Engineer: The target is an archaeal HTH arsR-type domain-containing protein.

Target sequence: MEKPITARCIIDMLGAPKEHIENKLKEHTEMLKKNGFEILREEHAEAKQKEGDKLYTAFSELEIRFKNPQELLDFCFESMPSSVEILDPEDKIEIDTRDFTAFINDFQAKLHHTDMTLKQVELQKKILDMNAINILHNFIVYILKREPKTLEELTKTLGIREKELSKFLTGLEQKKVIKKEGDKYTCTI

Starting minibinder: DRHDRRRRATIDRLNALARRHGSDIDGEAMIERAEERLRAALDAGDPEPEIPPGQLPRELLALIR

Folding the sequences together gives this model.
């Protein structure tokens, strides 16, 4: 037997301009309806700007009837409400131990998925950083094998800010891949 | 005002979380940092910077050390 849960939920948004964030909140609510959530009441506050600020804050207050605790959990992950207040049942929720176990396992699965996604993005960034460093290394060596260059000449050729390139060249010099003689860099290999 | 109550409730929740984790950042500071990021996006030329619906609590929690 399903035991429905009715809750008052608040979804916030911060951004600019005013009409953009107001429309996005309404669009989000319509997406929830399209996905099958039973919205009993909705109220969209007019976006408010802090004095002297370009940013607006807005929120929507939704009263939603969930078929079961799993649907409430799904909503929480999809909408990340800032507030959830159970309105019905008023005092206590009784749940079969097996149903509660399933709820906890579903919650844990959602957490693991999010953590895995984060770790994959971090790895991809690390790989891209490594590839960029390797390419820059090889290109500097290629240039300097042809003839010695000043920092200014390398900056112009590579299109990298002088401060950033200077740090990279110092690292290459420490690894004895290049050396600086006067105002020019030369390849040692 | 309803906006003020909402903001205060969010700050109170973030302060409780920061205290539990021993963070030196309070909830108002977390919100201010999120606002600074959006202002920087405006300055960089984004005409419609936003934290999407449902992402604001996640962004604020990411600021906890």
């Amino acid at each position: 037997m399903e035991k429905p849960i009715t809750a008052r939920c608040i979804i916030d948004m911060l951004g600019a301009p005013k009409e953009h964030i107001e429309n996005k909140l309404k669009e989000h609510t319509e997406m929830l309806k399209k996905n099958g959530f039973e919205i009993l009441r909705e109220e969209h506050a007019e976006a408010k700007q802090k004095e002297g600020d370009k940013l607006y804050t807005a929120f929507s207050e939704l009263e939603i009837r969930f078929k079961n605790p799993q649907e409430l959990l799904d909503f929480c992950f999809e909408s990340m409400p800032s507030s959830v207040e159970i309105l019905d049942p008023e005092d206590k929720i009784e749940i079969d131990t097996r149903d509660f176990t399933a709820f906890i396992n579903d919650f844990q699965a959602k957490l693991h998925h999010t953590d895995m996604t984060l770790k994959q993005v971090e790895l991809q960034k690390k790989i891209l950083d490594m590839n960029a460093i390797n390419i820059l290394h090889n290109f500097i060596v290629y240039i300097l094998k042809r003839e010695p260059k000043t920092l200014e000449e390398l900056t112009k050729t590579l299109g990298i800010r002088e401060k950033e390139l200077s740090k990279f060249l110092t690292g290459l010099e420490q690894k004895k891949v290049i050396k600086k003689e006067g105002d020019k860099y030369t390849c040692t290999i | 005002d309803r906006h003020d109550r909402r903001r205060r409730a969010t700050i109170d929740r973030l302060n409780a979380l920061a205290r539990r984790h021993g963070s030196d950042i309070d909830g108002e500071a977390m919100i201010e940092r999120a606002e600074e990021r959006l202002r920087a996006a405006l300055d960089a030329g984004d005409p419609e910077p936003e934290i999407p619906p449902g992402q604001l609590p996640r962004e604020l929690l990411a600021l906890i050390r």

Analyst: All structures and outcomes here are computed predictions, judged at the binding interface, rather than measurements.

Engineer: What happens with Arg7Tyr in the binder's first helix and Pro49Trp in its strand?

Analyst: The variant is a poorer predicted binder. Neither it nor the starting design docks reliably, so contacts cannot explain the result.

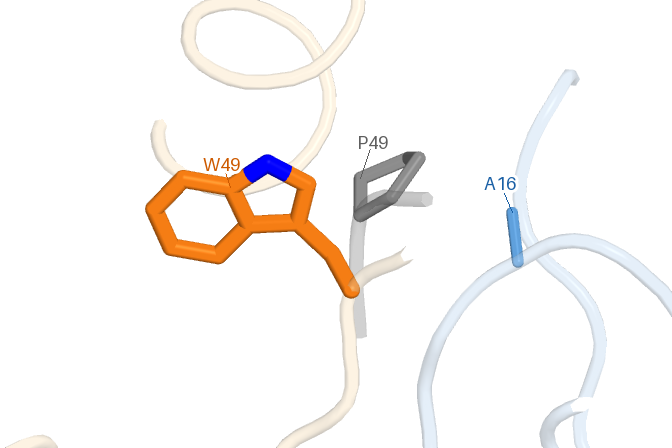
Pro49Trp near target Ala16, with the old side chain gray, the new one orange and target residues blue. The close-ups each come from a single predicted structure, whose polar contacts are dashed; only those that persist from model to model count as bonds in the text.

Engineer: And Glu50Tyr, in the strand?

Analyst: The prediction is essentially unchanged. Trading a carboxylate for an aromatic ring leaves the binding mode unresolved, and the starting design remains the baseline.

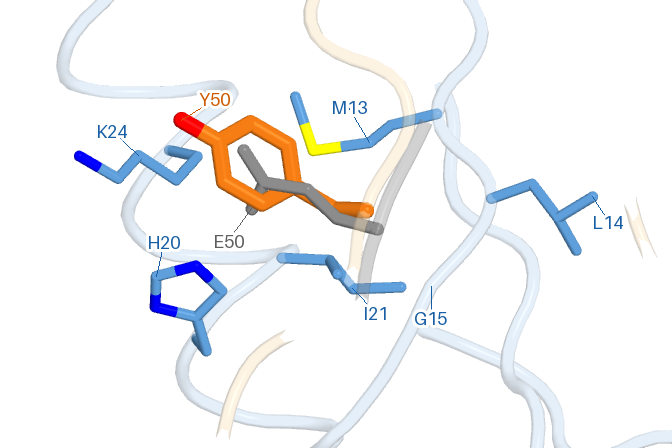
Glu50Tyr with target Met13, His20 and Lys24.

Engineer: What about Leu38Trp in helix 2, Pro49Val in the strand and Pro57Thr in helix 3?

Analyst: Together they are a predicted loss. They add bulk and free the backbone from two proline rings, but no dependable pose emerges.

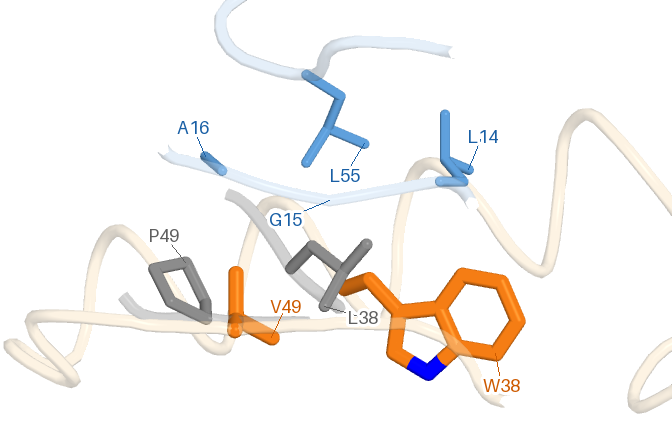
Pro49Val and Leu38Trp with target Leu14, Gly15, Ala16 and Leu55.

Engineer: Glu35Ile in helix 2 with Arg58Asp in helix 3?

Analyst: That pair is computed to be unfavorable. One removes a charge and the other reverses one, but the binder's placement is too uncertain to say why.

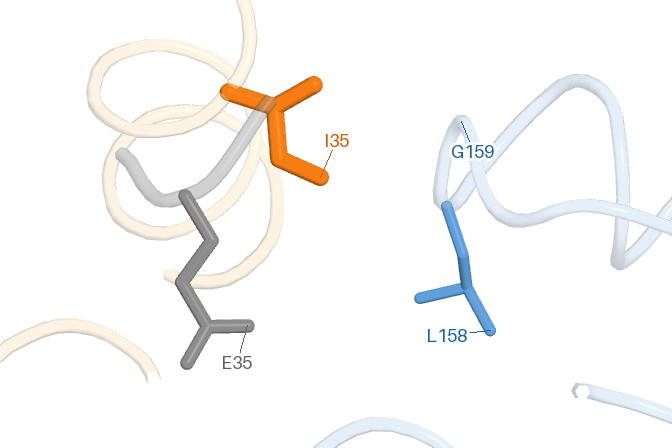
Glu35Ile with target Leu158 and Gly159, the old binder laid onto the new pose.

Engineer: How do Leu38Glu and Glu50Ile fare?

Analyst: They give a predicted loss. Helix 2 exchanges a hydrophobic residue for an acid and the strand does the reverse, still without a trustworthy interface.

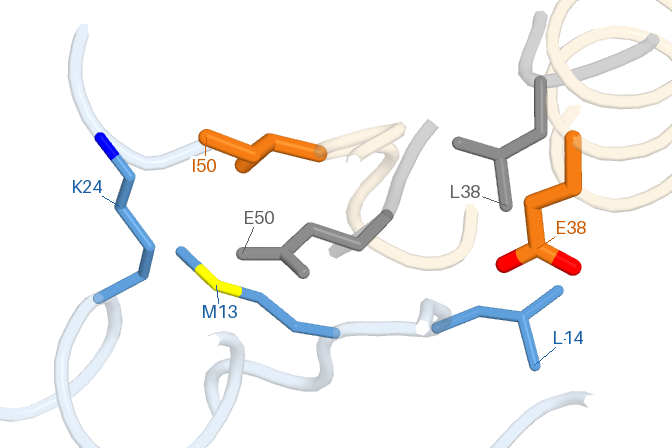
Glu50Ile and Leu38Glu with target Met13, Leu14 and Lys24, the old binder laid onto the new pose.

Engineer: And Ile51Leu, in the strand?

Analyst: This is a better predicted binder and becomes the baseline. A defined pose appears, with binder Leu51 packing against target Leu14 and hydrogen-bonding to it, backbone to backbone. Leucine branches farther from the main chain than isoleucine, which may help this strand settle against the target's.

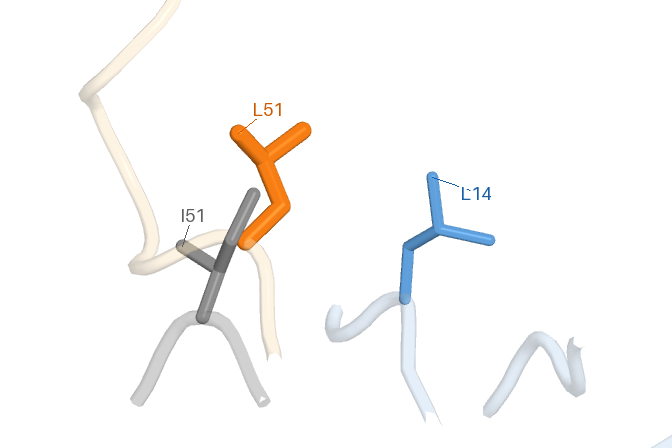
Ile51Leu with target Leu14.

Engineer: What about Asp4Asn and Arg7Gln in helix 1, with Glu48Lys in the loop before the strand?

Analyst: The combination is computed to be unfavorable. In the baseline, Asp4 grazes target Lys48, Arg7 lies near the like-charged target Lys50, and Glu48 rests against target His20. Removing that repulsion might seem helpful, but the variant no longer docks reliably.

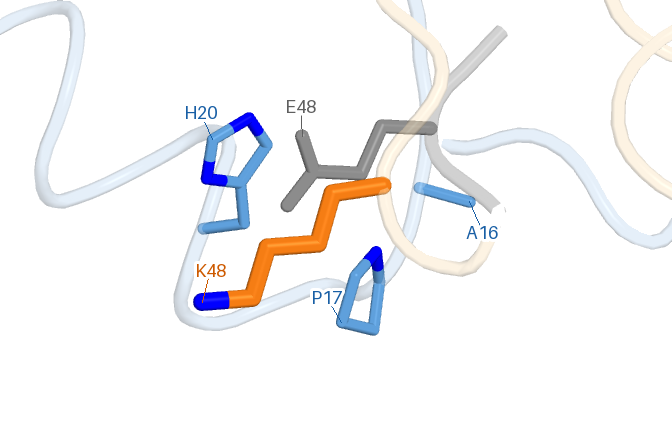
Glu48Lys with target Ala16, Pro17 and His20.

Engineer: Pro47Val and Glu48Phe in that loop, plus Arg58Val?

Analyst: A predicted loss, and the pose becomes uncertain. Binder Pro47 only brushes target Ala16 and Pro17, as Arg58 does target Met80. Disturbing Glu48's fuller contact with target His20 may matter, though nothing isolates it.

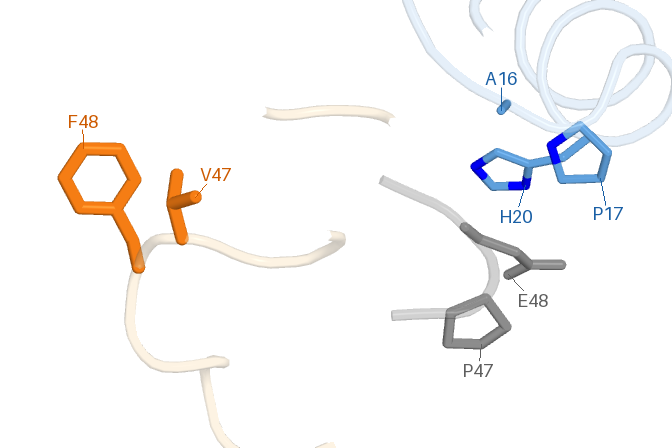
Glu48Phe and Pro47Val with target Ala16, Pro17 and His20, the variant laid onto the baseline pose.

Engineer: What do Glu35Thr, Glu50Ser and Leu51Glu do?

Analyst: They make a far poorer predicted binder, with no settled pose. In the baseline, Glu35 lies against target Leu55, while Glu50 touches target Met13, hydrogen-bonds to His20 and forms a salt bridge with Lys24. Serine cannot keep that bridge, and a charge at binder position 51 probably suits the hydrophobic target Leu14 badly.

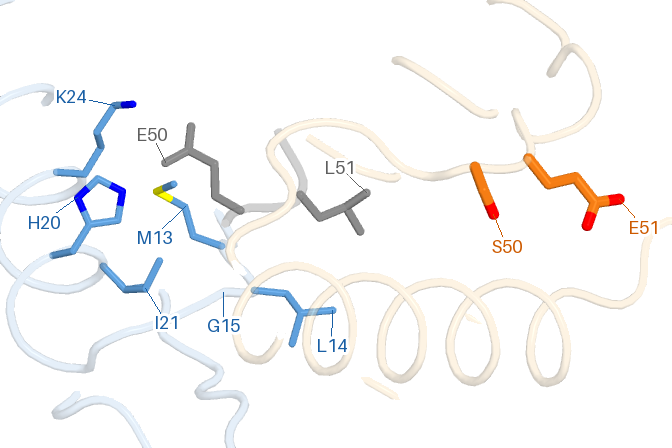
Glu50Ser and Leu51Glu with target Met13, Leu14, His20 and Lys24, the variant laid onto the baseline pose.

Engineer: Asp1Glu at the N-terminus, Arg39Ser in helix 2 and Glu48Gln?

Analyst: These are computed to be unfavorable, leaving the docking in doubt. Binder Asp1 forms a salt bridge with target Lys48, and binder Arg39 forms one with target Asp53 while leaning on Leu55. Serine lacks arginine's charge and reach, although the changes beside target Lys48 and His20 could also contribute.

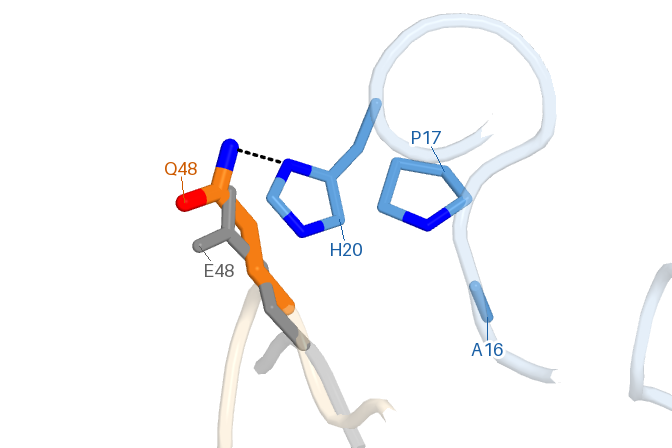
Glu48Gln with target Ala16, Pro17 and His20.

Engineer: How about Glu50Asp with Arg58Met?

Analyst: The pair is a predicted gain, and both carry forward. The shorter Asp50 keeps the hydrogen bond to target His20 and the salt bridge to Lys24, and now packs against both as well as Met13. Binder Met58 rests on target Met80, which arginine only skims. Elsewhere, binder His3 trades a hydrogen bond to target Thr57 for packing, and binder Glu48 and Pro53 reach target Pro17 and Asp12, respectively. A closer fit is the likely reason, from either mutation or both.

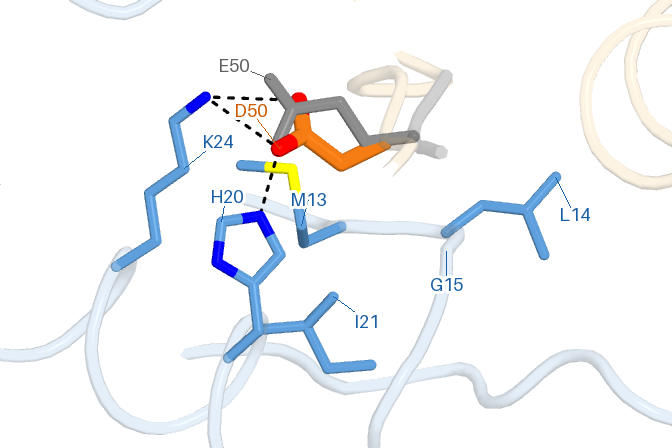
Glu50Asp with target Met13, His20 and Lys24.

Engineer: And Thr10Ile in helix 1, Pro49Val, and Leu61Ala in helix 3?

Analyst: This variant is a better predicted binder and the new baseline. Ile10 packs against target Asp12, which threonine hardly reaches. Val49 keeps the backbone hydrogen bond to target Ala16 and adds packing on Gly15 and Ala16. Binder position 61 makes no lasting contact either way. The added packing may outweigh a lost salt bridge between binder Arg2 and target Glu61.

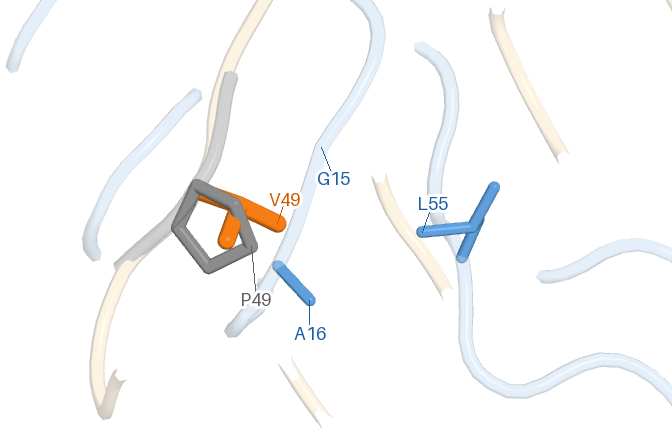
Pro49Val with target Gly15, Ala16 and Leu55.

Engineer: What does Ala62Phe do in helix 3?

Analyst: It brings a large predicted loss. Neither side chain steadily touches the target, so the effect seems indirect. Binder Pro52 leaves target Met13, and binder Pro53 shifts from target Asp12 and Leu14 to Ile11, suggesting slippage just after the strand.

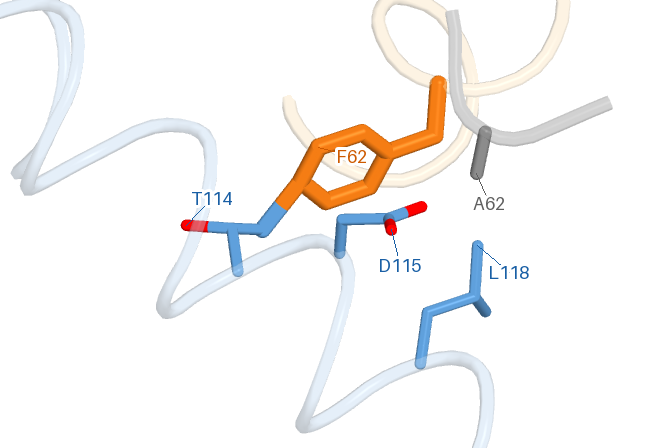
Ala62Phe with target Thr114, Asp115 and Leu118, the old binder laid onto the new pose.

Engineer: And Pro57Phe, in the same helix?

Analyst: It is computed to be about neutral, so the baseline stays. Proline makes no persistent contact, and the larger ring merely grazes target Ser82.

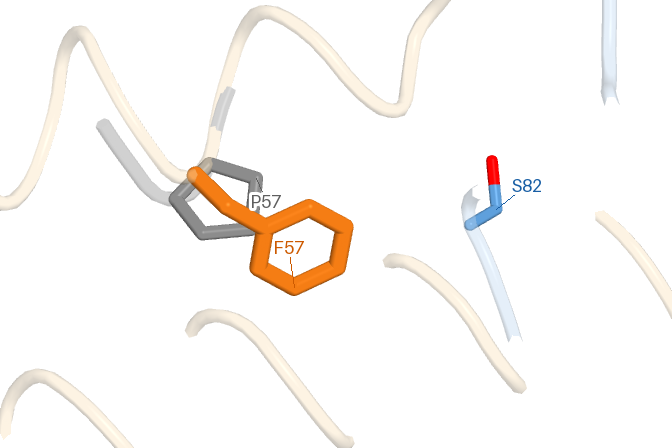
Pro57Phe with target Ser82.

Engineer: What about Val49Pro?

Analyst: That reversal is a far poorer predicted binder, with no reliable pose. Valine fits against target Gly15 and Ala16 and offers a backbone NH, which proline lacks, so it probably supports strand pairing better. Context matters, though, since Pro49Val also appears in a losing combination on the starting design.

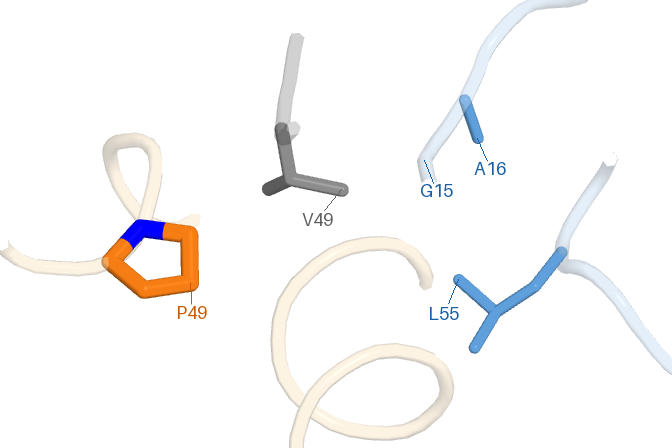
Val49Pro with target Gly15, Ala16 and Leu55, the variant laid onto the baseline pose.

Engineer: Ile31Leu in helix 2, with Glu48Asn and Ala62Phe?

Analyst: The set is computed to be favorable, and all three join the baseline. Leu31 gains a faint touch on target Leu14, Asn48 stays against target His20 but leaves Pro17, and Phe62 still has no steady partner. These contacts explain neither the gain nor why Ala62Phe is tolerated here.

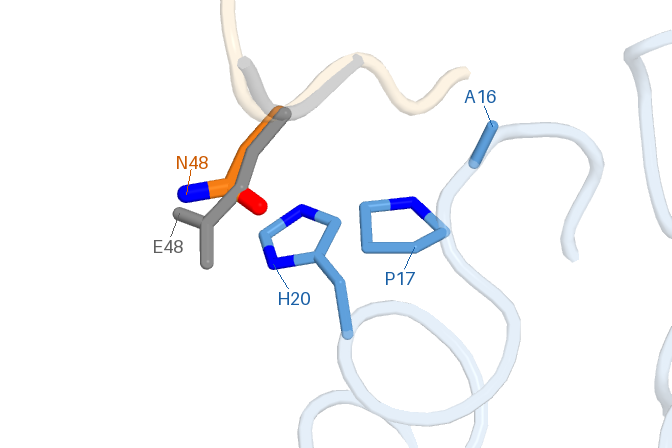
Glu48Asn with target Ala16, Pro17 and His20.

Engineer: How do Asp50Tyr and Leu51Ile fare?

Analyst: They cause a large predicted loss. Tyr50 still packs on target Met13, His20 and Lys24, but loses the hydrogen bond and salt bridge. Ile51 keeps the backbone bond to target Leu14. Binder His3 and Arg13 lose hydrogen bonds to the backbone of target Thr57 and Ser82, respectively, and binder Val49 leaves target Gly15. New links from binder Arg2 to target Glu61 and binder Arg6 to target Ser82 apparently do not compensate. Losing the acid is a plausible cause, but isoleucine may share the blame.

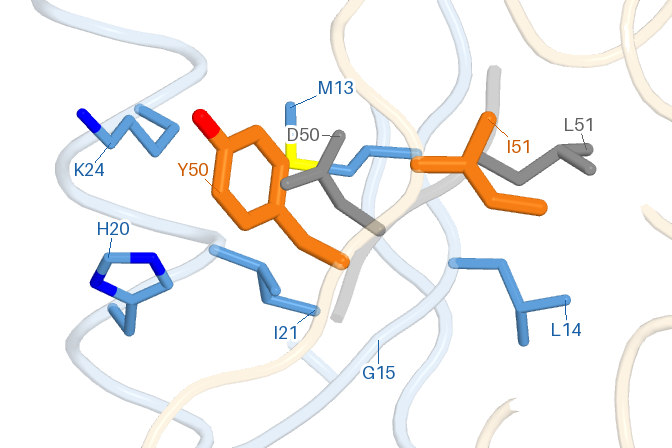
Asp50Tyr and Leu51Ile with target Met13, Leu14, His20 and Lys24.

Engineer: Which design is best overall?

Analyst: The one carrying Thr10Ile, Ile31Leu, Glu48Asn, Pro49Val, Glu50Asp, Ile51Leu, Arg58Met, Leu61Ala and Ala62Phe. It is a far better predicted binder than the start, with a confidently modelled interface.

Final sequence: DRHDRRRRAIIDRLNALARRHGSDIDGEAMLERAEERLRAALDAGDPNVDLPPGQLPMELAFLIR

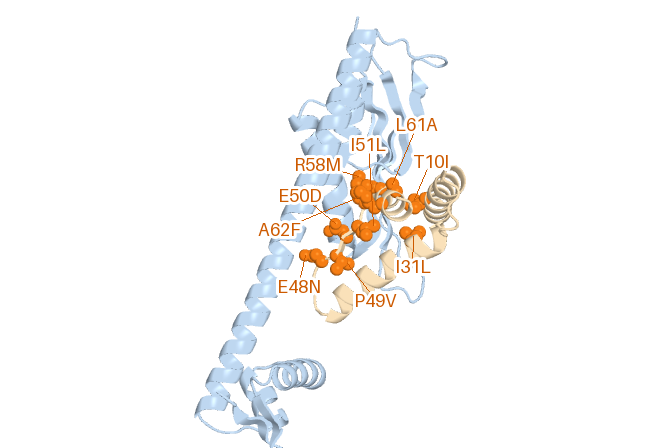
The final complex, with the target pale blue, the binder pale orange and side chains that differ from the start as orange spheres.

Engineer: What does this target want from a binder?

Analyst: The predictions favor a short strand paired with the backbone of target Leu14 and Ala16. Binder Val49 and Leu51 have the clearest support, each from a single mutation. Between them, the favored designs keep an acid, aspartate in the best, facing target His20 and Lys24. Binder Pro52 and Pro53 extend the packing over target Asp12 to Leu14.

The helices supply the surrounding contacts, though their individual contributions are less certain. In helix 2, Glu35 and Leu38 cover target Leu14 and Leu55, while binder Arg39 and Asp43 pair with target Asp53 and Lys54. In helix 1, Arg2 and Arg6 pair with target Glu43 and Asp12, binder Ile10 adds packing, and binder His3 and Arg13 hydrogen-bond to the target's backbone.

The predictions disfavor proline at binder position 49, and combinations that remove the acid at 50, put a charge at 51 or take away Arg39. Bulk at 62 calls for caution, since its computed effect appears to depend on the accompanying mutations.